Substitutions in a nanobody against an AraC family regulator

The target is an AraC family transcriptional regulator from an unclassified Novosphingobium: MRFDPELKGEIPAAADSVRGPWKRVVRAVLDLAGPEAQLVRHAETPWASVTFSGARHTIVLGFEGEQAMDAADLFIFALPDHEFTISGRLVADATIRAVDQNMQPSPRVQVEAELLVLDDV

The starting nanobody, numbered sequentially along its chain: QVQLQESGGGLVQAGGSLRLSCAVSGITVSRLFLYWYRQAPGKQRELVAIITKGGRTYYADSAKGRFTISRDNTKNTVYLQMDNLKPEDTAVYYCNALRRYDEYWGQGTQVTVSS

This is the structural model for those sequences.
């Protein structure tokens, strides 16, 4: 199922399966990042090992304007050590993968985070 | 090279206690996702305990209230304290680490609980 780019923050009623664990992961990351952060992109790739199953989540957040620059710095500092509490999931790793900064016409930063999220243990 | 070496297994009577140790080399245990699992003959492996990078702990229902996972960053060692042991706890116990997407495994230590 594809997200309709014309949806203004609403999730289709037929998308109960879309309310699943990935939205909780994105919500938890946004809660850490604070109100200045905007979700730019989320991707989920299945992952498994001998012991665990789960997914690799790539989450790109945008921070725009001078007010948001401190929030971006705090998020970058906090993410690797943050203990996520997500119902039914266990975050085994969280890493800052990339930071892309531009100063014109105004300050903006995109931060790419990668999380390893394990299925319920 | 990362190595995990378990010790502290053995024979113990039901109701007794054991502390398993896992000496880790080649990587520091601080801020590392660490866990114990066990496997008894003829049974599927069972995840017993986890300690996250931030120090939160999780236990299988069979272990809750009786087992405690911990780590000592200065000794680079992971522990599993096992109390009130039961014959059903008889298994080979493995210490493990998950670093990013790579799992590292110990060789296992035998725990045998006699009735």

All structures and binding outcomes here come from computed models of the complex, and none is measured.

Round 1 tries F33W/G54R on the starting design, the first reference. Binder F33 rests against target F52, L90, A92 and L118, and the G54 backbone hydrogen-bonds to target E83. Is the variant predicted to bind more tightly or more loosely?

Prediction: Far more loosely, with no reliable placement on the target. Tryptophan may crowd the hydrophobic patch, but either substitution could be responsible.

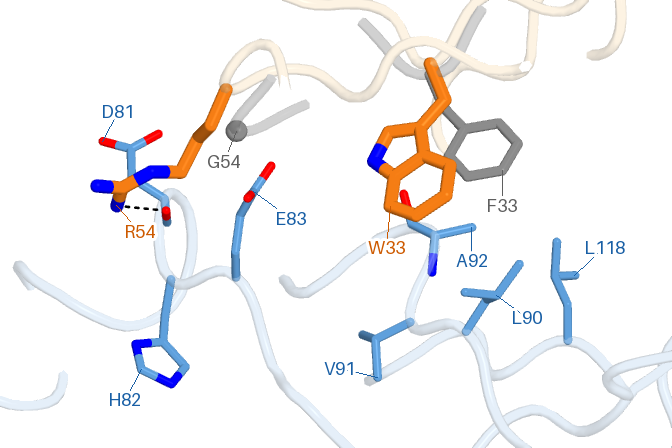
F33W/G54R near target E83, L90, A92 and L118, with old side chains gray, new ones orange and target residues blue. The close-ups each come from a single predicted structure, whose polar contacts are dashed; the discussion ignores those that don't recur across predictions.

Round 2 makes I50A/Y101W. Binder I50 touches target L90 and V121, while Y101 lies against target W47, R56, E114 and L116 and hydrogen-bonds to E114. Is the computed effect enhancing, neutral or detrimental?

Prediction: Strongly detrimental. No dependable complex emerges, perhaps because alanine leaves a gap, tryptophan fits poorly, or both.

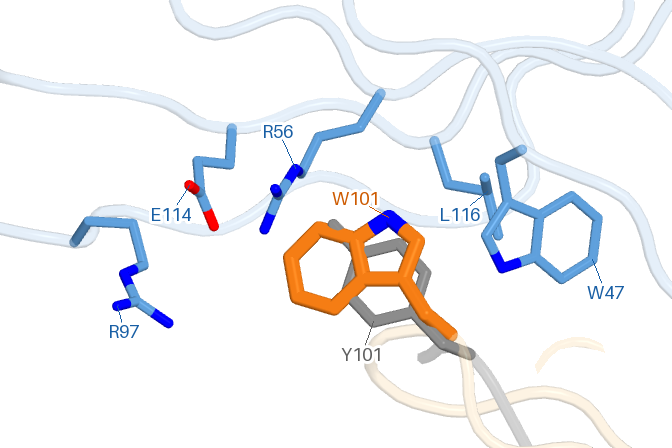
Y101W beside target W47, R56, E114 and L116.

Round 3 tests Y35V in CDR1, where the tyrosine contacts target T51 and F52. Is the modelled variant a weaker or stronger partner?

Prediction: Weaker, it appears. Valine reaches only target F52. Binder Y37 picks up target T51, but binder T52 and W105 lose packing. The ring probably spans a surface that the shorter valine cannot.

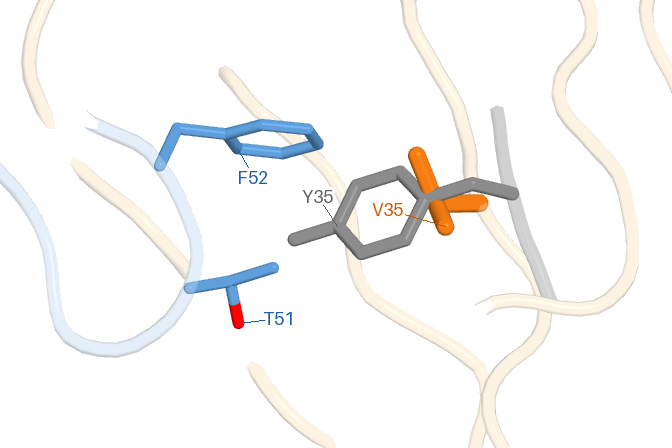
Y35V beside target T51 and F52.

Round 4 makes F33Y, adding a hydroxyl to the CDR1 ring that meets target F52, L90, A92 and L118. Is it worth pursuing for binding?

Prediction: No, expected binding is much worse, and the nanobody finds no convincing position. The likely cause is a polar group pushed into a close-fitting, nonpolar site.

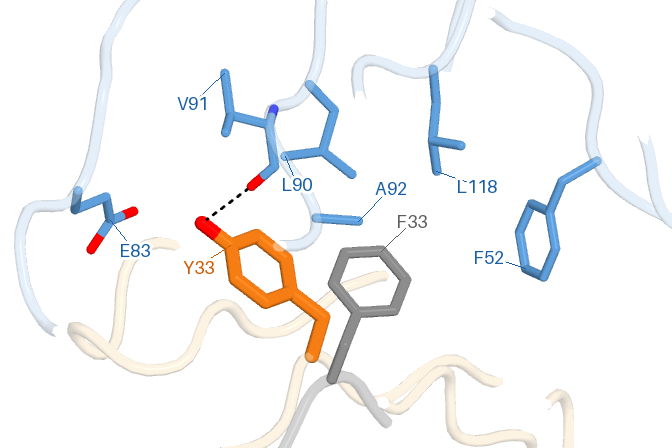
F33Y among target F52, L90, A92 and L118.

Round 5 tries F33L/T52Y. Binder F33 covers that same patch, and T52 in CDR2 touches and hydrogen-bonds to target E83. Does predicted binding improve on the reference?

Prediction: No, it declines sharply, leaving the contacts too uncertain to read. Leucine lacks the flat ring and tyrosine is much bulkier than threonine, so either could spoil the fit.

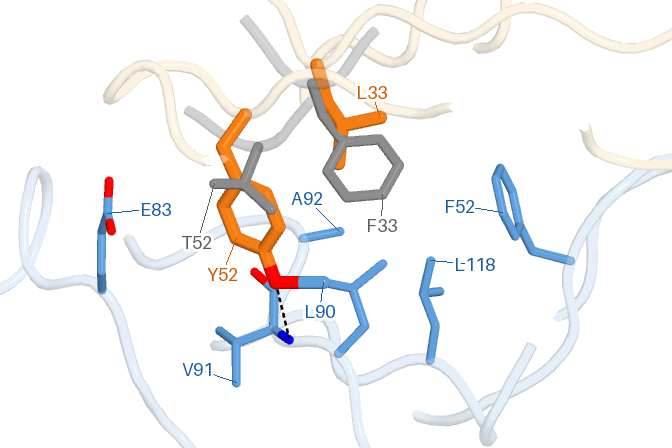
F33L/T52Y near target F52, E83, L90 and A92.

Round 6 makes I50Y/Y101N. Binder I50 meets target L90 and V121, and Y101 covers target W47, R56, E114 and L116. Is modelled binding tighter or looser?

Prediction: Looser. Y50 keeps only target L90, and N101 only target R56, to which it hydrogen-bonds. A new salt bridge from binder R56 to target E83 apparently fails to offset the lost packing.

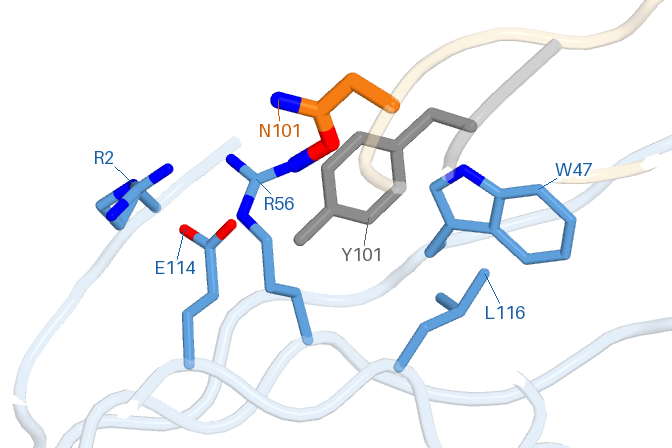
Y101N beside target W47, R56, E114 and L116.

Round 7 tests Y101L/E103R in CDR3. Binder Y101 occupies the surface around target W47, and E103 hydrogen-bonds to target S49, T51 and the V50 backbone. Is the expected effect enhancing, neutral or detrimental?

Prediction: Severely detrimental, with no trustworthy bound arrangement. Arginine cannot accept hydrogen bonds as glutamate does, and leucine offers no aromatic face, but their effects cannot be separated.

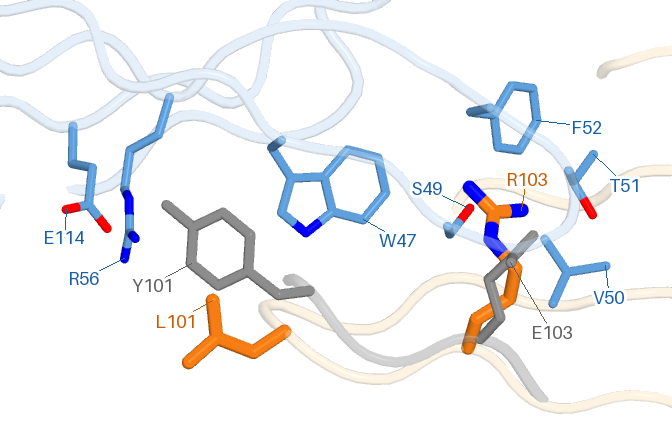
Y101L/E103R overlaid on the reference pose, near target W47, S49, T51 and R56.

Round 8 makes G54P/R100G. The binder's G54 backbone bonds to target E83, and R100 hydrogen-bonds to target T95 while lying close to target R97. Is the modelled partner weaker or stronger?

Prediction: Stronger, it appears, and it becomes the reference. P54 nestles against target D81 and E83, while G100 only grazes target D93 and L116. Binder R31 loses its salt bridge and T52 its hold on target E83. Proline's packing, relief of repulsion between the arginines, or both may outweigh those losses.

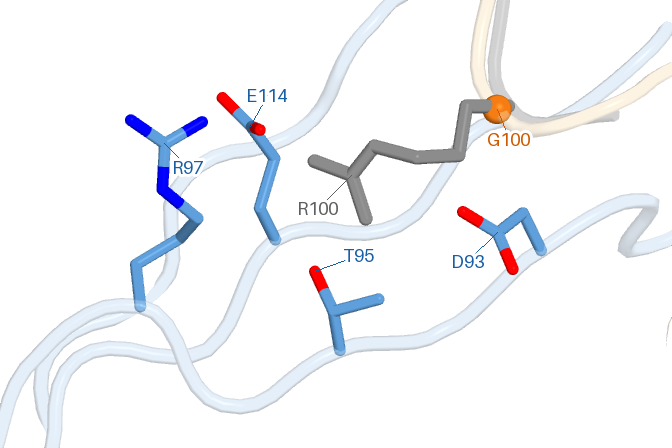
R100G near target D93, T95 and R97.

Round 9 tries Y101F, removing the hydroxyl from a binder residue that hydrogen-bonds to target E114 and leans on target W47, R56 and L116. Is it worth pursuing?

Prediction: Yes, it is expected to bind better and is carried forward. F101 keeps the packing, adds target L115 and forms a backbone hydrogen bond to target W47. The binder's G100 backbone now bonds to target D93. Without its hydroxyl, the ring seems to settle more snugly.

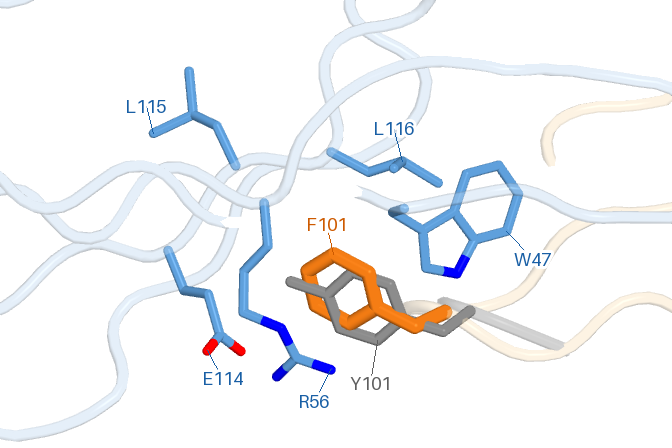
Y101F among target W47, R56, E114, L115 and L116.

Round 10 makes G100N/E103T. Binder G100 bonds through its backbone to target D93, and E103 bonds to target S49, V50 and T51. Does computed binding improve?

Prediction: No, it is on a par, so the reference stays. N100 preserves the backbone bond, while T103 only brushes target W47 and S49. The glutamate's bonds may bring little net benefit, since water can satisfy the same groups.

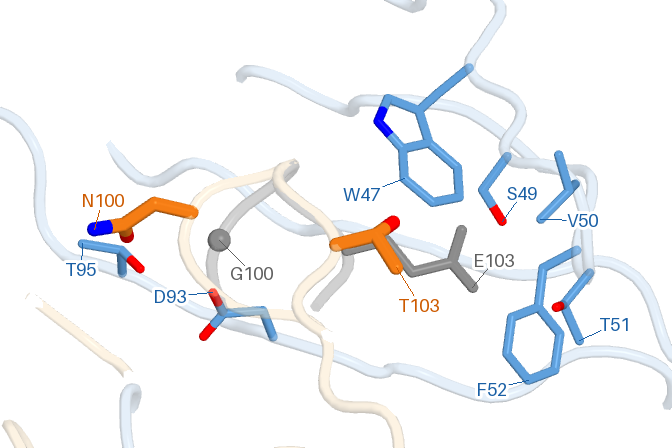
G100N/E103T near target S49, V50, T51 and D93.

Round 11 tests G100P/F101W. Binder G100 bonds to target D93, and F101 sits among target W47, R56, E114, L115 and L116. Is the predicted hold tighter or looser?

Prediction: Much looser. P100 touches target D93 without the hydrogen bond, and W101 retains only target R56. Proline lacks a backbone NH and tryptophan needs more room, so either may unseat CDR3.

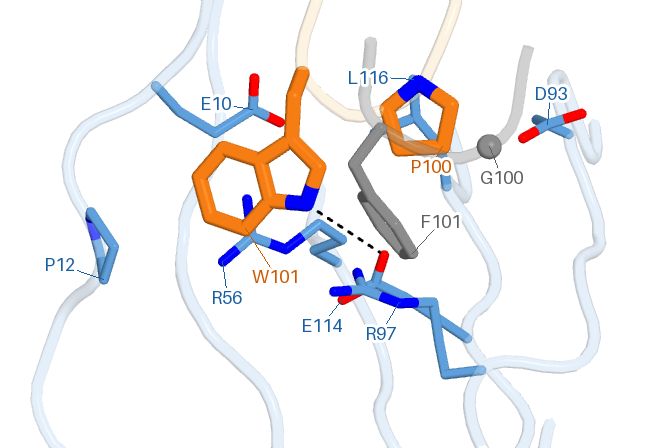
G100P/F101W near target R56, D93, E114 and L116.

Round 12 makes V29A at a CDR1 position with no lasting target contact. Is the modelled effect enhancing, neutral or detrimental?

Prediction: Neutral, and the substitution is not kept. A few contacts shift elsewhere, but alanine also stays off the target, which probably explains the tolerance.

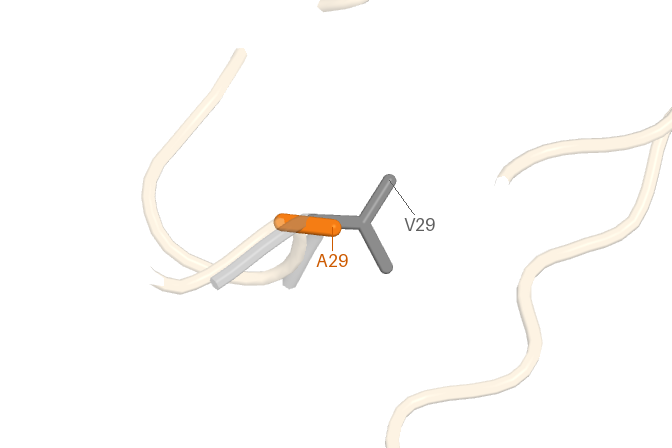
V29A, with no target residue near enough to draw.

Round 13 tries K53F/R56Y in CDR2. Binder K53 forms a salt bridge with target D93 and bonds to the target P80 backbone. Binder R56 pairs with target E83 and bonds to target T85. Is the computed partner weaker or stronger?

Prediction: Far weaker, it appears. F53 lies against target A92 and D93, and Y56 hydrogen-bonds to target E83, but both salt bridges vanish and CDR3 loses contacts. This acidic surface likely prefers some positive charge opposite it.

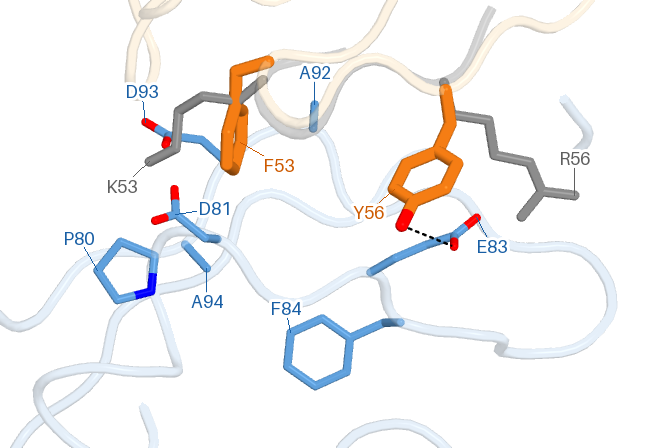
K53F/R56Y near target P80, E83, A92 and D93.

Round 14 makes R31V/E103G. Binder R31 has no persistent contact in the reference, whereas E103 bonds to target S49, V50 and T51. Is the pair worth pursuing?

Prediction: Not for binding, which is modelled as about unchanged, so the reference stands. Neither new residue holds on to the target, again suggesting that E103 is dispensable.

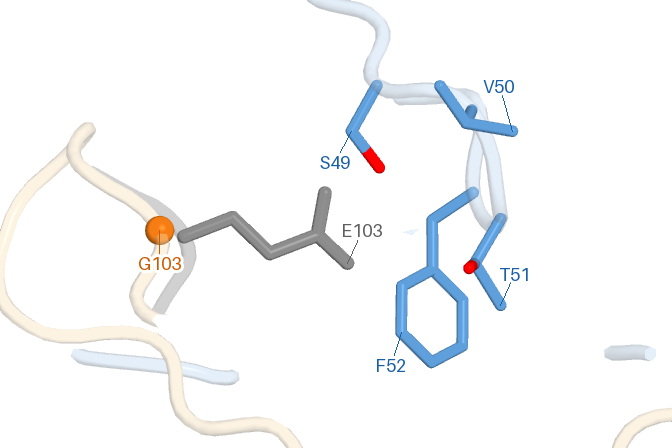
E103G beside target S49, V50, T51 and F52.

Round 15 tests F33I/Y58F. Binder F33 contacts target F52, L90, A92 and L118, and Y58 in CDR2 also touches target L90. Does expected binding improve?

Prediction: No, it falls steeply. I33 keeps only target A92, while F58 retains target L90 and adds V121. Lost coverage at binder position 33 is a plausible cause, though the pair does not isolate it.

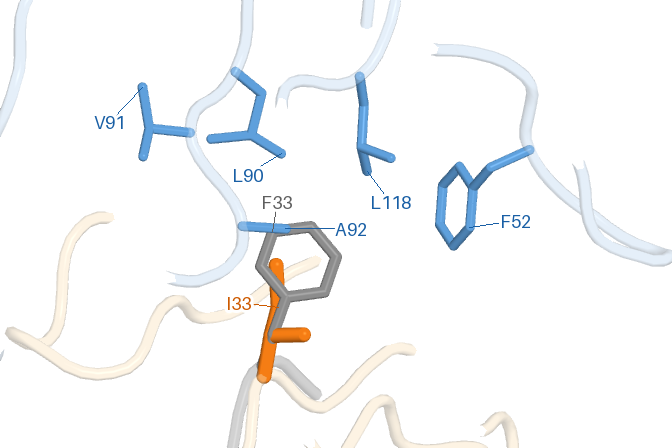
F33I among target F52, L90, A92 and L118.

Round 16 makes Y58I/R99Y. Binder Y58 rests on target L90, and R99 in CDR3 just skims target D93. Is predicted binding tighter or looser?

Prediction: Tighter, and this becomes the reference. I58 and Y99 make much the same contacts as their predecessors. Binder Y35 gains a hydrogen bond to target T51, and binder Y37 and K53 gain packing, while binder R56 loses its salt bridge. A small shift in seating may help, but the contacts do not clearly explain the gain.

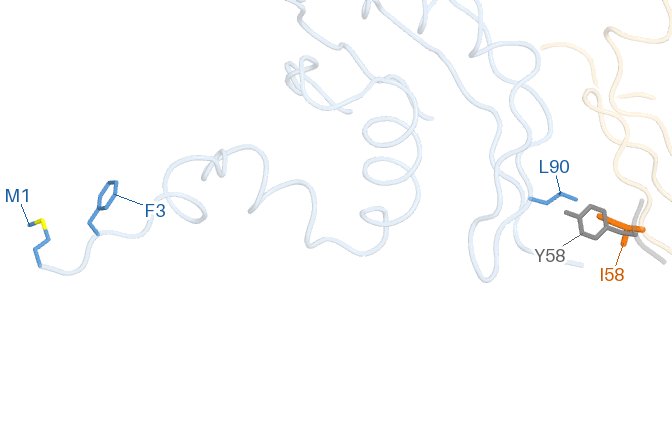
Y58I near target M1, F3 and L90.

Round 17 tries T28A/R56G. Binder T28 makes no sustained contact, and binder R56 lies against target E83. Is the computed effect enhancing, neutral or detrimental?

Prediction: Neutral, so the reference is retained. A28 stays clear of the target and G56 scarcely reaches target E83. With its salt bridge already gone, the arginine seems to contribute little.

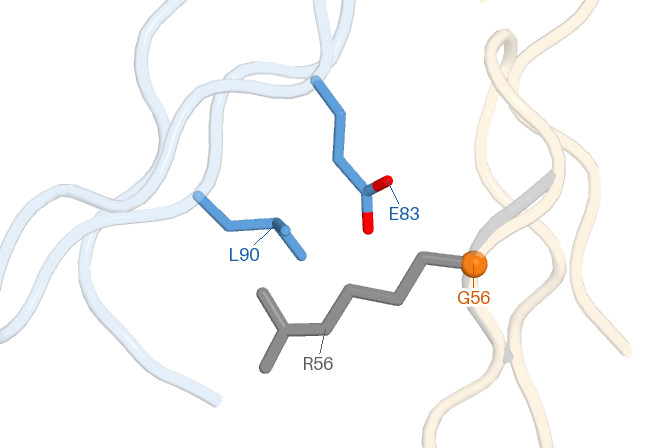
Binder R56G near target E83 and L90.

Which design comes out best? The round 16 variant carries G54P/Y58I/R99Y/R100G/Y101F, has a confidently modelled interface and is predicted to bind far better than the start.

Its sequence: QVQLQESGGGLVQAGGSLRLSCAVSGITVSRLFLYWYRQAPGKQRELVAIITKPGRTIYADSAKGRFTISRDNTKNTVYLQMDNLKPEDTAVYYCNALYGFDEYWGQGTQVTVSS

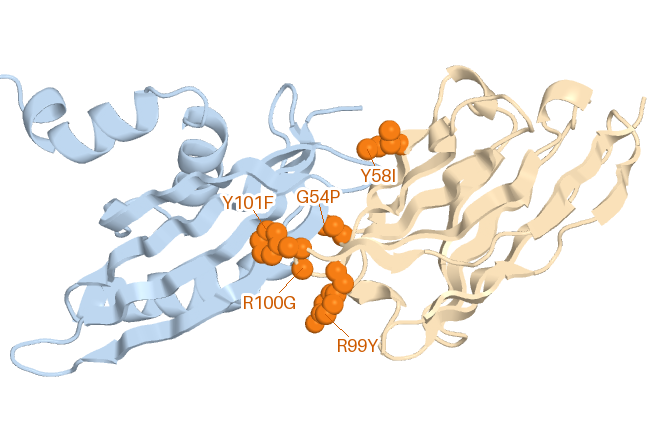
The final complex, with the target pale blue, the binder pale orange and side chains that differ from the start as orange spheres.

What does this target want from a binder? The predictions favor two phenylalanine anchors: binder F33 on target F52, L90, A92 and L118, and binder F101 on the surface around target W47 and L116. At each, phenylalanine beats tyrosine in a direct comparison. They also favor tyrosine over valine at binder position 35, facing target T51 and F52. Binder L47 and L98, never varied, add hydrophobic packing. A positive K53 opposite target D93 looks worth keeping, although it is never changed alone.

On the evidence of paired substitutions, the models favor binder P54 together with an uncharged residue at 100 whose backbone can bond to target D93, and I58 together with Y99. They tolerate the smaller residues tried at binder positions 28, 29, 31, 56 and 103. They argue against replacing F33 and, less certainly because other substitutions accompany them, against tryptophan, leucine or asparagine at 101, proline at 100, arginine at 54 or 103, tyrosine at 52, and alanine or tyrosine at 50.